Shaping a helical minibinder against the FeS assembly protein IscX

The site on the FeS assembly protein IscX poses a problem of mixed chemistry. Its largely helical surface sets aliphatic side chains among glutamates, a lysine and a threonine. A partner that covers the nonpolar atoms also displaces water from their polar neighbours, and every interface side chain takes part in that trade.

The target sequence is: MSLKWVDVQEIAIQLAESHPEVNPLTVSFPKLRGLVMALPEFDDDPARSGEKVLEAIQTLWIEELD

The starting minibinder, 87 residues long, is: SNLGGESEETIRILIEAIKKAYYRTRRRIKELEELVKEAKEAGDEELYEKYLRKYEFAKFKAQVRKNTLEKLYRALGEEEEIKKLDQ

Backbone model:
């Protein structure tokens, strides 16, 4: 499956699964961008990682916390 | 248009994804309210504390999503939609 920046819910799920030690409440946007781009299925233009997309991913990643 | 980095189309996609999660969490909060009440009435202190912590965290998560939705709606100039989030 090919992940694009707008697939924010699936990205959040995969980040929670692959990075359980990273705290989404405090992760920086530069680090968050890098983590998303390193996901095995991620395939989108790095320039399309605007602030609103990153905040949406972060917001949804918080849901995956227990 | 790519004004400010994200198009209106992108912002609406983000709103729909976060809104779905937000209302799911609101439903879970109502379920947790009942579980907290039932555990308290049963005198099960361990279960009561467990559900109370889950309830408070669910409220926190819902507030985070609401804050993000508010920012997105303001970016579209749709401040009336923000009031609907509490309904």
């Amino acid at each position: 499956m090919s992940l694009k920046w707008v697939d924010v819910q699936e990205i959040a799920i995969q980040l929670a699964e692959s990075h359980p030690e990273v705290n989404p409440l405090t992760v920086s946007f530069p680090k968050l961008r890098g983590l998303v781009m390193a996901l095995p299925e991620f395939d989108d233009d790095p320039a399309r990682s605007g602030e609103k997309v990153l905040e949406a991913i972060q917001t949804l990643w918080i849901e995956e916390l227990d | 248009s790519n004004l400010g980095g994200e198009s209106e189309e992108t912002i609406r996609i983000l709103i729909e994804a976060i809104k779905k999660a937000y209302y799911r969490t609101r439903r879970r909060i109502k379920e947790l309210e009942e579980l907290v009440k039932e555990a308290k009435e049963a005198g099960d202190e361990e279960l009561y504390e467990k559900y109370l912590r889950k309830y408070e965290f669910a409220k926190f998560k819902a507030q985070v999503r609401k804050n993000t939705l508010e920012k997105l709606y303001r970016a579209l100039g749709e401040e009336e939609e923000i009031k609907k989030l509490d309904q």

All structures and changes in binding described here are computed, and none has been checked by measurement.

The binder meets the target with two helices and a loop. Its loop residue E6 forms a salt bridge with target K52 and hydrogen bonds to the nearby backbone. From the first helix, L14 and I18 cover target V8, K52, V53, A56 and L60. Binder R24, T25, K61 and R65 gather around target E63, while binder K71 pairs with target E55. Each design is made from the running best, initially this starting sequence, and is compared with it.

The first design combines E to M at position 6, R to H at position 24, F to M at position 57 and K to R at position 71. Predicted affinity falls sharply. The original residues make salt bridges with target K52, E63 and E55 and lie against target L65 and D66, so the replacements touch widely separated parts of the interface. The variant cannot be placed reliably on the target, and no single replacement can be blamed.

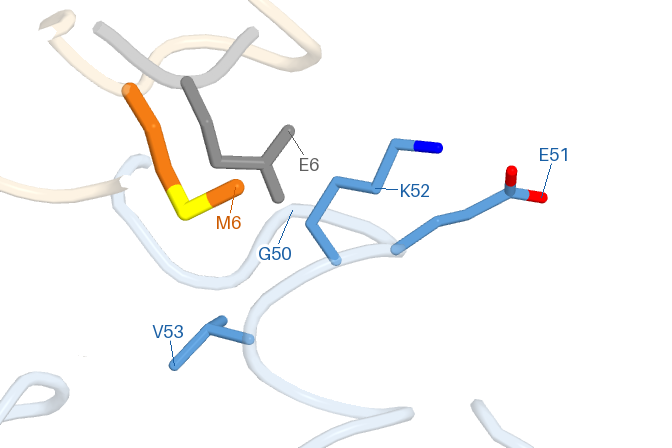
E to M at position 6 is shown beside target G50, E51, K52 and V53, with the old side chain gray, the new one orange and the target residues blue. Throughout, dashed lines are the polar contacts of just the one model drawn; the text follows the consensus of the predictions, so the two can differ.

The second design, L to I at position 69, is predicted to be neutral. Neither isomer makes a lasting contact with the target from this place in the second helix. Binder V64 loses touch with target T59 at no evident cost, and the leucine stays.

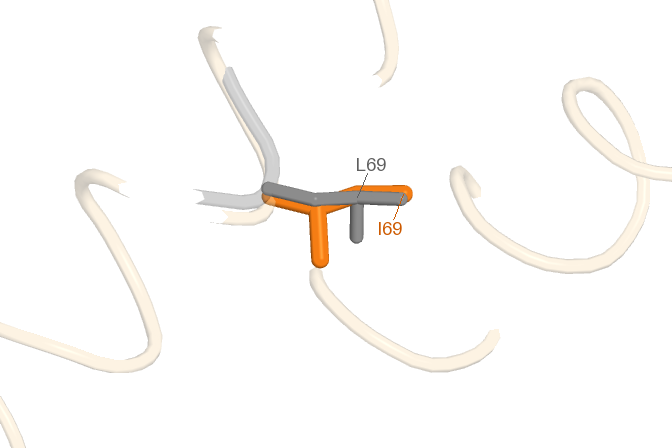
L to I at position 69 is shown, with no target residue near enough to draw.

With T to I at position 10, in the first helix, predicted affinity is lower. Threonine only grazes target V6 and V53, whereas isoleucine rests against V6, and binder E6 gains contact with target V53. These added contacts do not explain the decline.

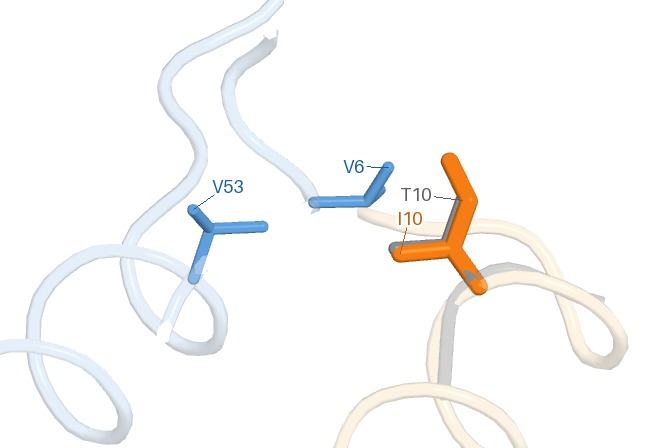
T to I at position 10 is shown with target V6 and V53.

The fourth design changes I to L at position 18, and predicted affinity rises. Isoleucine lies against target A56 and L60, while leucine lies against T59 and L60. The two are equally large, so shape is a plausible cause: leucine branches farther from the backbone and is generally more comfortable in a helix. This design becomes the running best.

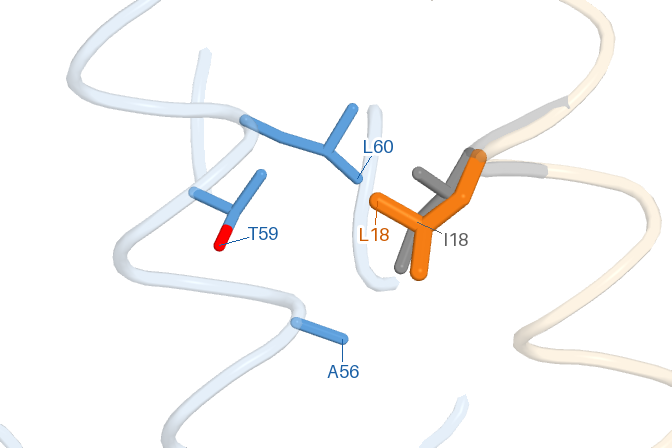
I to L at position 18 is shown with target A56, T59 and L60.

Next come L to F at position 3, T to I at position 10, L to E at position 18 and K to E at position 71. The modelled interaction gets much weaker, and no dependable bound arrangement emerges. Judging from the old contacts, one new carboxylate would face target T59 and L60 in place of leucine, and another would confront target E55 in place of a salt bridge. Either could be costly, and the replacement at position 10 is already unfavorable alone.

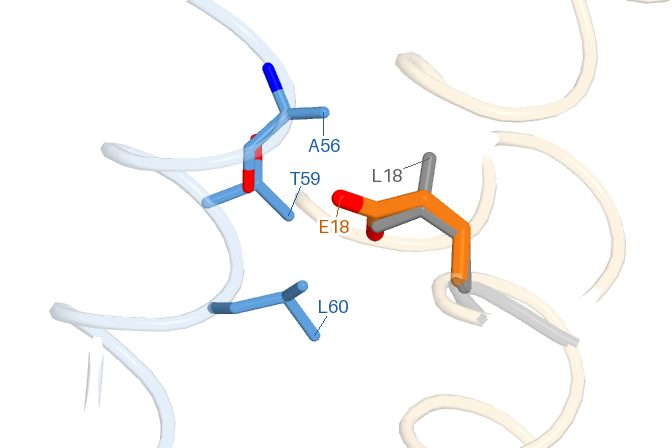
L to E at position 18 is laid onto the earlier design's pose beside target A56, T59 and L60.

The sixth design carries E to K at position 6, T to I at position 10, F to Y at position 57 and K to D at position 71. The set is predicted to be strongly deleterious. Its position on the target is uncertain, but in the old arrangement it would put lysine beside target K52 and aspartate beside target E55. Repulsion between like charges is a reasonable inference, though neither reversal is tested alone.

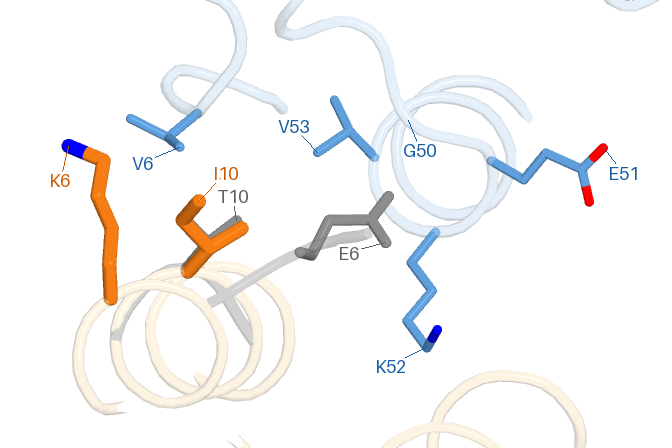
E to K at position 6 and T to I at position 10 are laid onto the earlier design's pose near target V6, G50, E51, K52 and V53.

Combining L to V at position 3, L to A at position 14, F to I at position 60 and R to K at position 65 leaves predicted affinity about the same. Binder A14 reaches only target V8, giving up K52, V53 and A56, and binder I60 loses the ring's contact with target L25. Binder K65 preserves the salt bridge to target E63. New contacts, from binder E6 to the backbone of target G50 and from binder A75 to target K52, may offset the losses. The running best is unchanged.

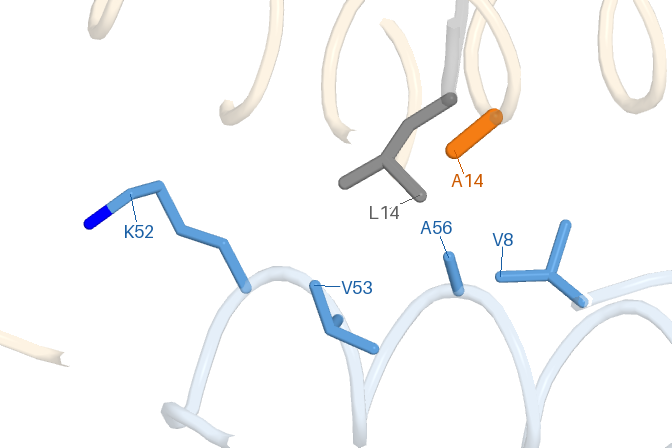
L to A at position 14 is shown with target V8, K52, V53 and A56.

The eighth design brings together I to V at position 11, V to I at position 64, R to S at position 65 and K to R at position 71. Predicted affinity is much higher. Binder V11 draws back from target K52, and I64 meets target I62 where valine met T59. Binder S65 trades arginine's salt bridge for a hydrogen bond to target E63, against which binder A21 now settles, while R71 keeps the pairing with target E55. A shorter side chain at position 65 may let the helices seat more closely, but the gain belongs to the group. All four replacements enter the running best.

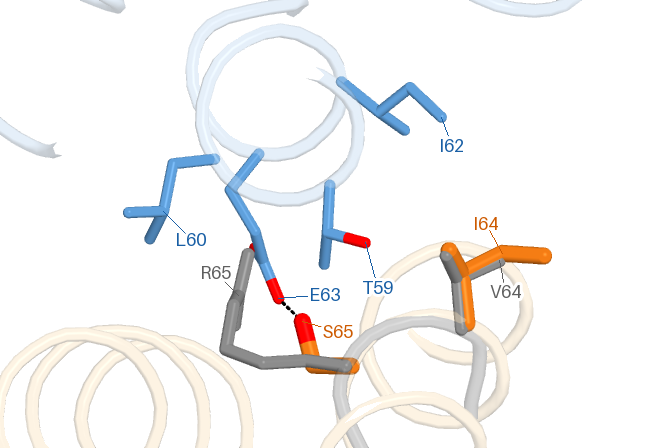
R to S at position 65 and V to I at position 64 are shown with target T59, L60, I62 and E63.

The ninth design has N to E at position 2, L to Q at position 3, L to I at position 14 and L to Y at position 72. Together they are expected to hurt. The tyrosine adds hydrogen bonds to target E55 and the backbone of K52. However, target K52 loses its bond to the binder backbone at position 3 and its salt bridge with binder E6, and binder I14 misses target V53. The new polar contacts apparently do not repay these losses.

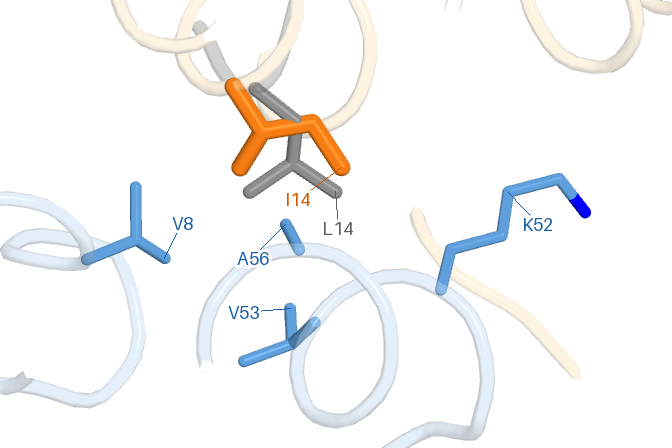
L to I at position 14 is shown with target V8, K52, V53 and A56.

With V to I at position 11, L to I at position 18, Y to N at position 51 and I to V at position 64, the modelled interaction holds steady. Binder I11 regains target K52, I18 gives up target T59, and V64 only brushes target T59 and I62. Position 51 has no stable contact either way. The design is not kept, but it undoes three accepted replacements while retaining S65 and R71, which points toward that pair and suggests that leucine's advantage at position 18 depends on context.

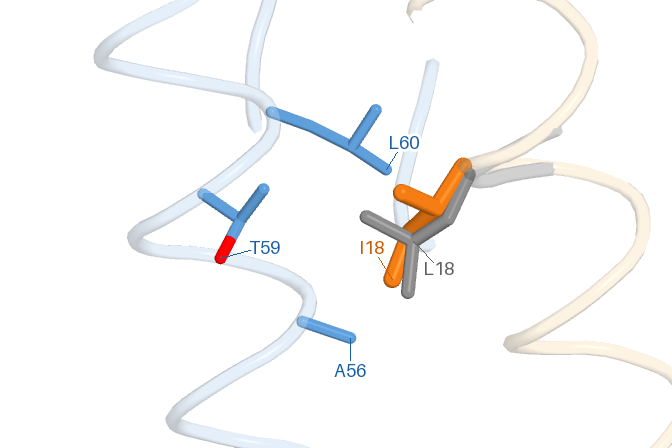
L to I at position 18 is shown with target A56, T59 and L60.

The eleventh design makes L to Y at position 3, T to Y at position 25, K to R at position 61 and S to E at position 65. Predicted affinity is far lower. Although binder Y25 gains a hydrogen bond to target D66, R61 lacks the bonds that lysine makes to the backbone of target E63 and L65. Binder E65 also brings a negative charge close to target E63, and the backbone bond from position 3 to target K52 disappears. Repulsion and lost hydrogen bonds may both contribute.

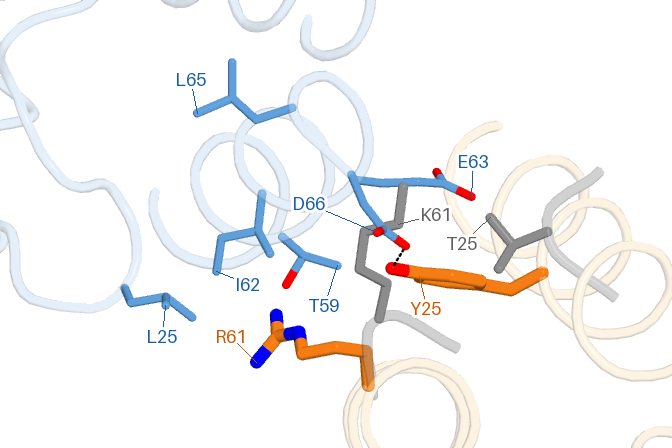
K to R at position 61 and T to Y at position 25 are shown with target I62, E63, L65 and D66 among their neighbours.

A single replacement, K to M at position 61, is predicted to be deleterious. Methionine lies along target I62, E63 and D66, much as lysine's hydrocarbon stem lies along the first two. It cannot donate hydrogen bonds to the backbone of target E63 and L65, however, which suggests that the polar tip matters here.

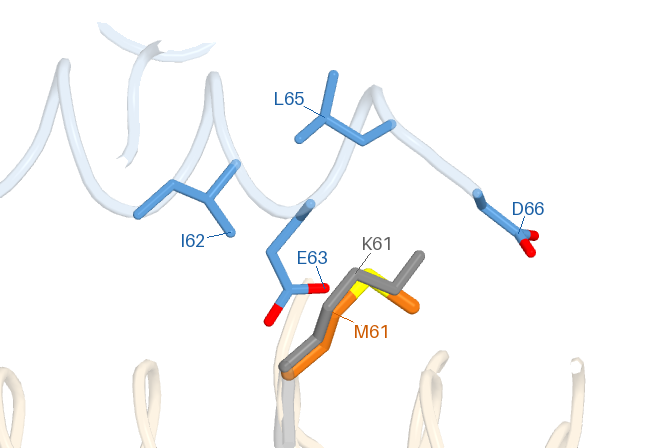
K to M at position 61 is shown with target I62, E63, L65 and D66.

The thirteenth design joins L to V at position 3, T to H at position 25, F to I at position 60 and S to K at position 65. The modelled interaction gets weaker. Binder H25 keeps a hydrogen bond to target E63 and K65 forms a salt bridge with it, but binder A21 loses its contact there. Binder I60 leaves target L25, and V3 scarcely reaches target K52. The result fits the idea that a long side chain at position 65 hinders close approach, without isolating it.

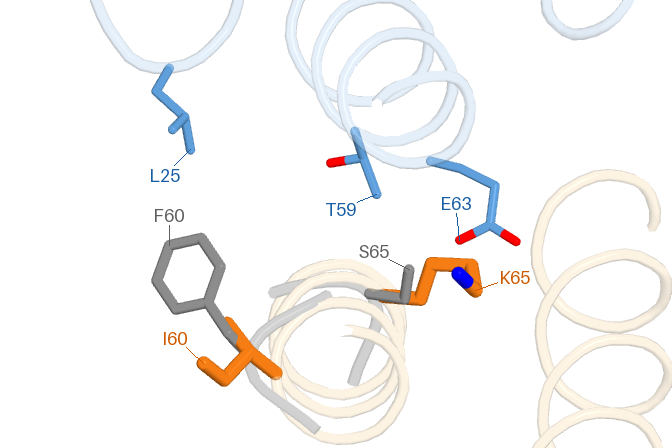
S to K at position 65 and F to I at position 60 are shown with target L25, T59 and E63.

Made alone, E to M at position 6 leaves predicted affinity essentially unchanged. Methionine still leans on target K52 but gives up the salt bridge and the hydrogen bonds to the backbone of target E51, K52 and V53. Perhaps these polar contacts return little more than the cost of removing water from the groups involved. The glutamate is retained.

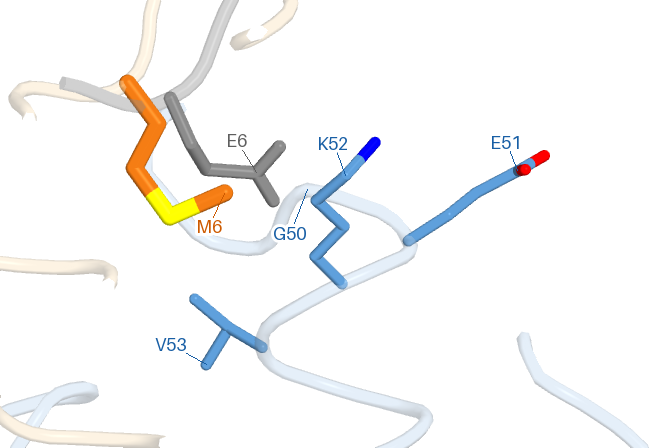
E to M at position 6 is shown with target G50, E51, K52 and V53.

The fifteenth design, R to K at position 71, is expected neither to help nor to hurt. Both cations form a salt bridge with target E55, and lysine also lies against it. Arginine stays in the running best. Taken with the tenth design, this leaves S65 as the likeliest source of the eighth design's gain, though only by elimination.

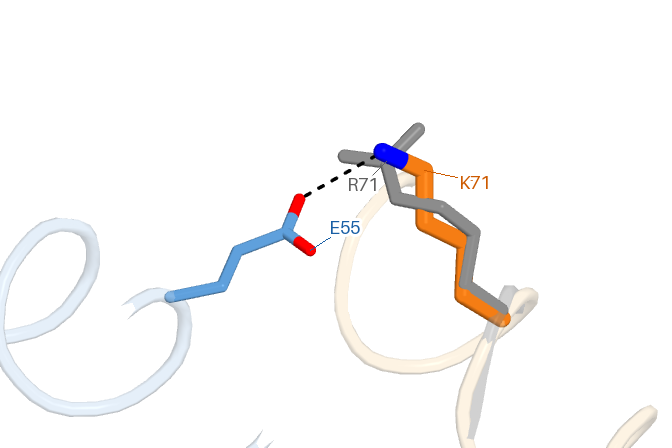
R to K at position 71 is shown with target E55.

The next design contains L to D at position 3, L to Q at position 18, F to A at position 57 and T to I at position 68. Predicted affinity falls. Binder Q18 brings an amide against target T59 and L60 and loses A56, while A57 no longer reaches target L65 and D66. Binder I68 touches target E55 and A56 but lacks the hydroxyl that bonded to T59. The backbone bond to target K52 moves from binder position 3 to G4. The cost may be spread among several replacements.

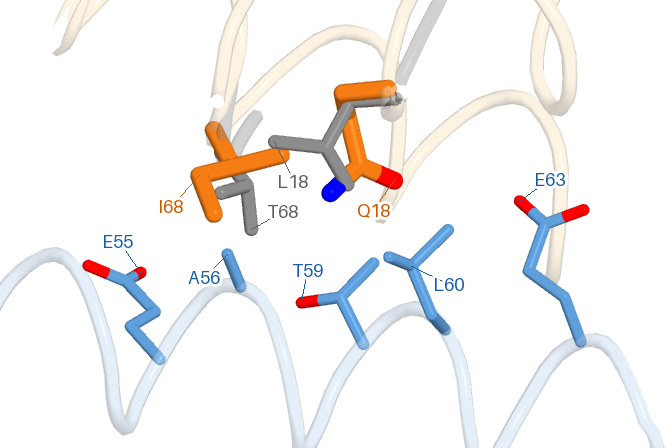
L to Q at position 18 and T to I at position 68 are shown with target E55, A56, T59, L60 and E63.

Changing K to Q at position 61 is predicted to be neutral, and lysine is kept. Glutamine hydrogen bonds to the backbone of target I62 and L65, where lysine bonds to that of E63 and L65. Since glutamine and methionine are both uncharged, their different outcomes suggest that this position needs a well placed hydrogen bond donor more than a positive charge.

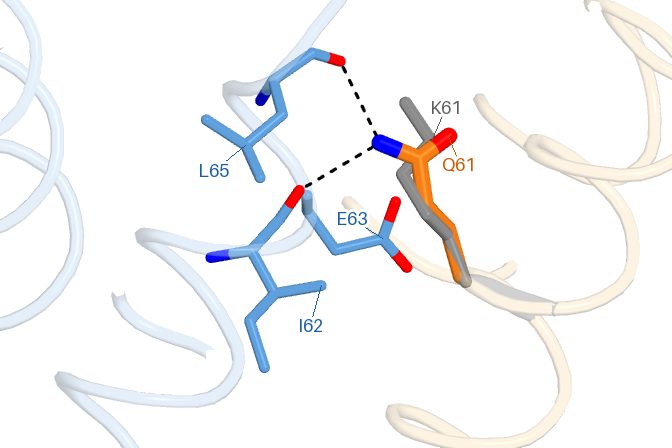
K to Q at position 61 is shown with target I62, E63 and L65.

With I to W at position 64, the modelled interaction is about as strong as before. Isoleucine touches target I62, while tryptophan spreads over target L25, T59 and I62 and hydrogen bonds to T59. There is evidently room for the ring, but its wider contact brings no predicted gain, and isoleucine stays.

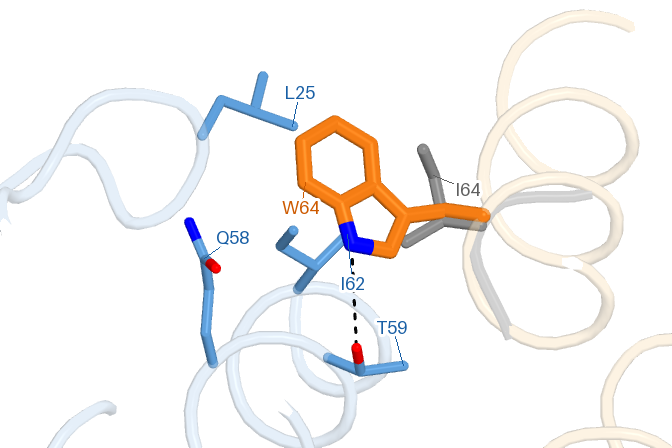
I to W at position 64 is shown with target L25, Q58, T59 and I62.

The nineteenth design combines L to E at position 3, I to F at position 13, L to H at position 18 and I to Q at position 64. Predicted affinity falls steeply. Binder F13 settles against target V6, but H18 loses target L60, Q64 loses target I62 and E3 loses the backbone bond to target K52. Binder L14 also parts from target A56. Placing polar side chains opposite aliphatic ones is a likely part of the cost.

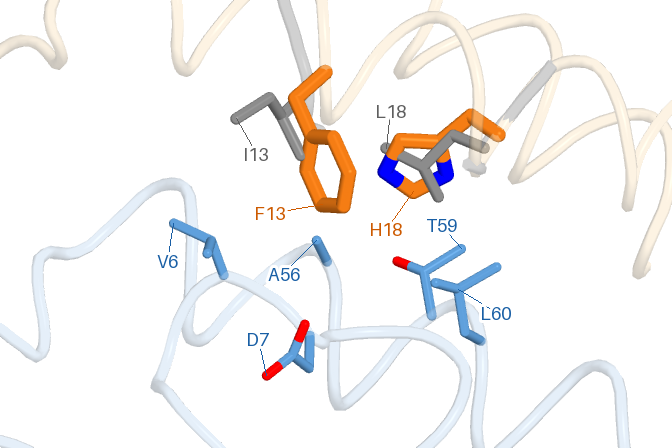
L to H at position 18 and I to F at position 13 are shown with target V6, D7, A56, T59 and L60.

The best overall is the eighth design, whose predicted affinity is far higher than that of the start and whose interface is modelled with confidence. It carries I to V at position 11, I to L at position 18, V to I at position 64, R to S at position 65 and K to R at position 71.

Its sequence is: SNLGGESEETVRILIEALKKAYYRTRRRIKELEELVKEAKEAGDEELYEKYLRKYEFAKFKAQISKNTLERLYRALGEEEEIKKLDQ

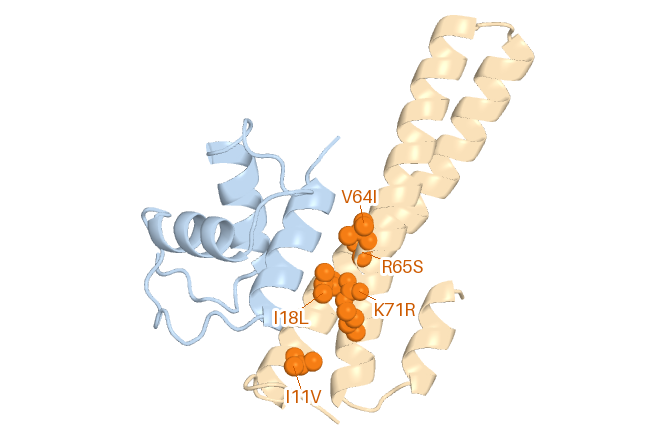
The whole final complex is shown with the target pale blue, the binder pale orange and the side chains that differ from the start as orange spheres.

The predictions favor a binder that covers the aliphatic part of this site and offers well placed polar partners around it. At binder position 18 they favor an aliphatic residue, preferably leucine, over target A56, T59 and L60. Position 61 calls for a donor that reaches the target backbone, either lysine or glutamine. Beside target E63, a small serine at position 65 appears preferable to a long cation, although the evidence is indirect. Position 71 accepts lysine or arginine opposite target E55, and position 64 accepts hydrophobic side chains of quite different sizes. Binder L14, F57, F60 and T68 also line the interface but are never varied alone, while E6 can give way to methionine.

The predictions disfavor isoleucine at position 10 and methionine at position 61. On the weaker evidence of combined replacements, they also disfavor polar residues at positions 18 and 64, and acidic residues at positions 65 and 71, where they would face the target's glutamates.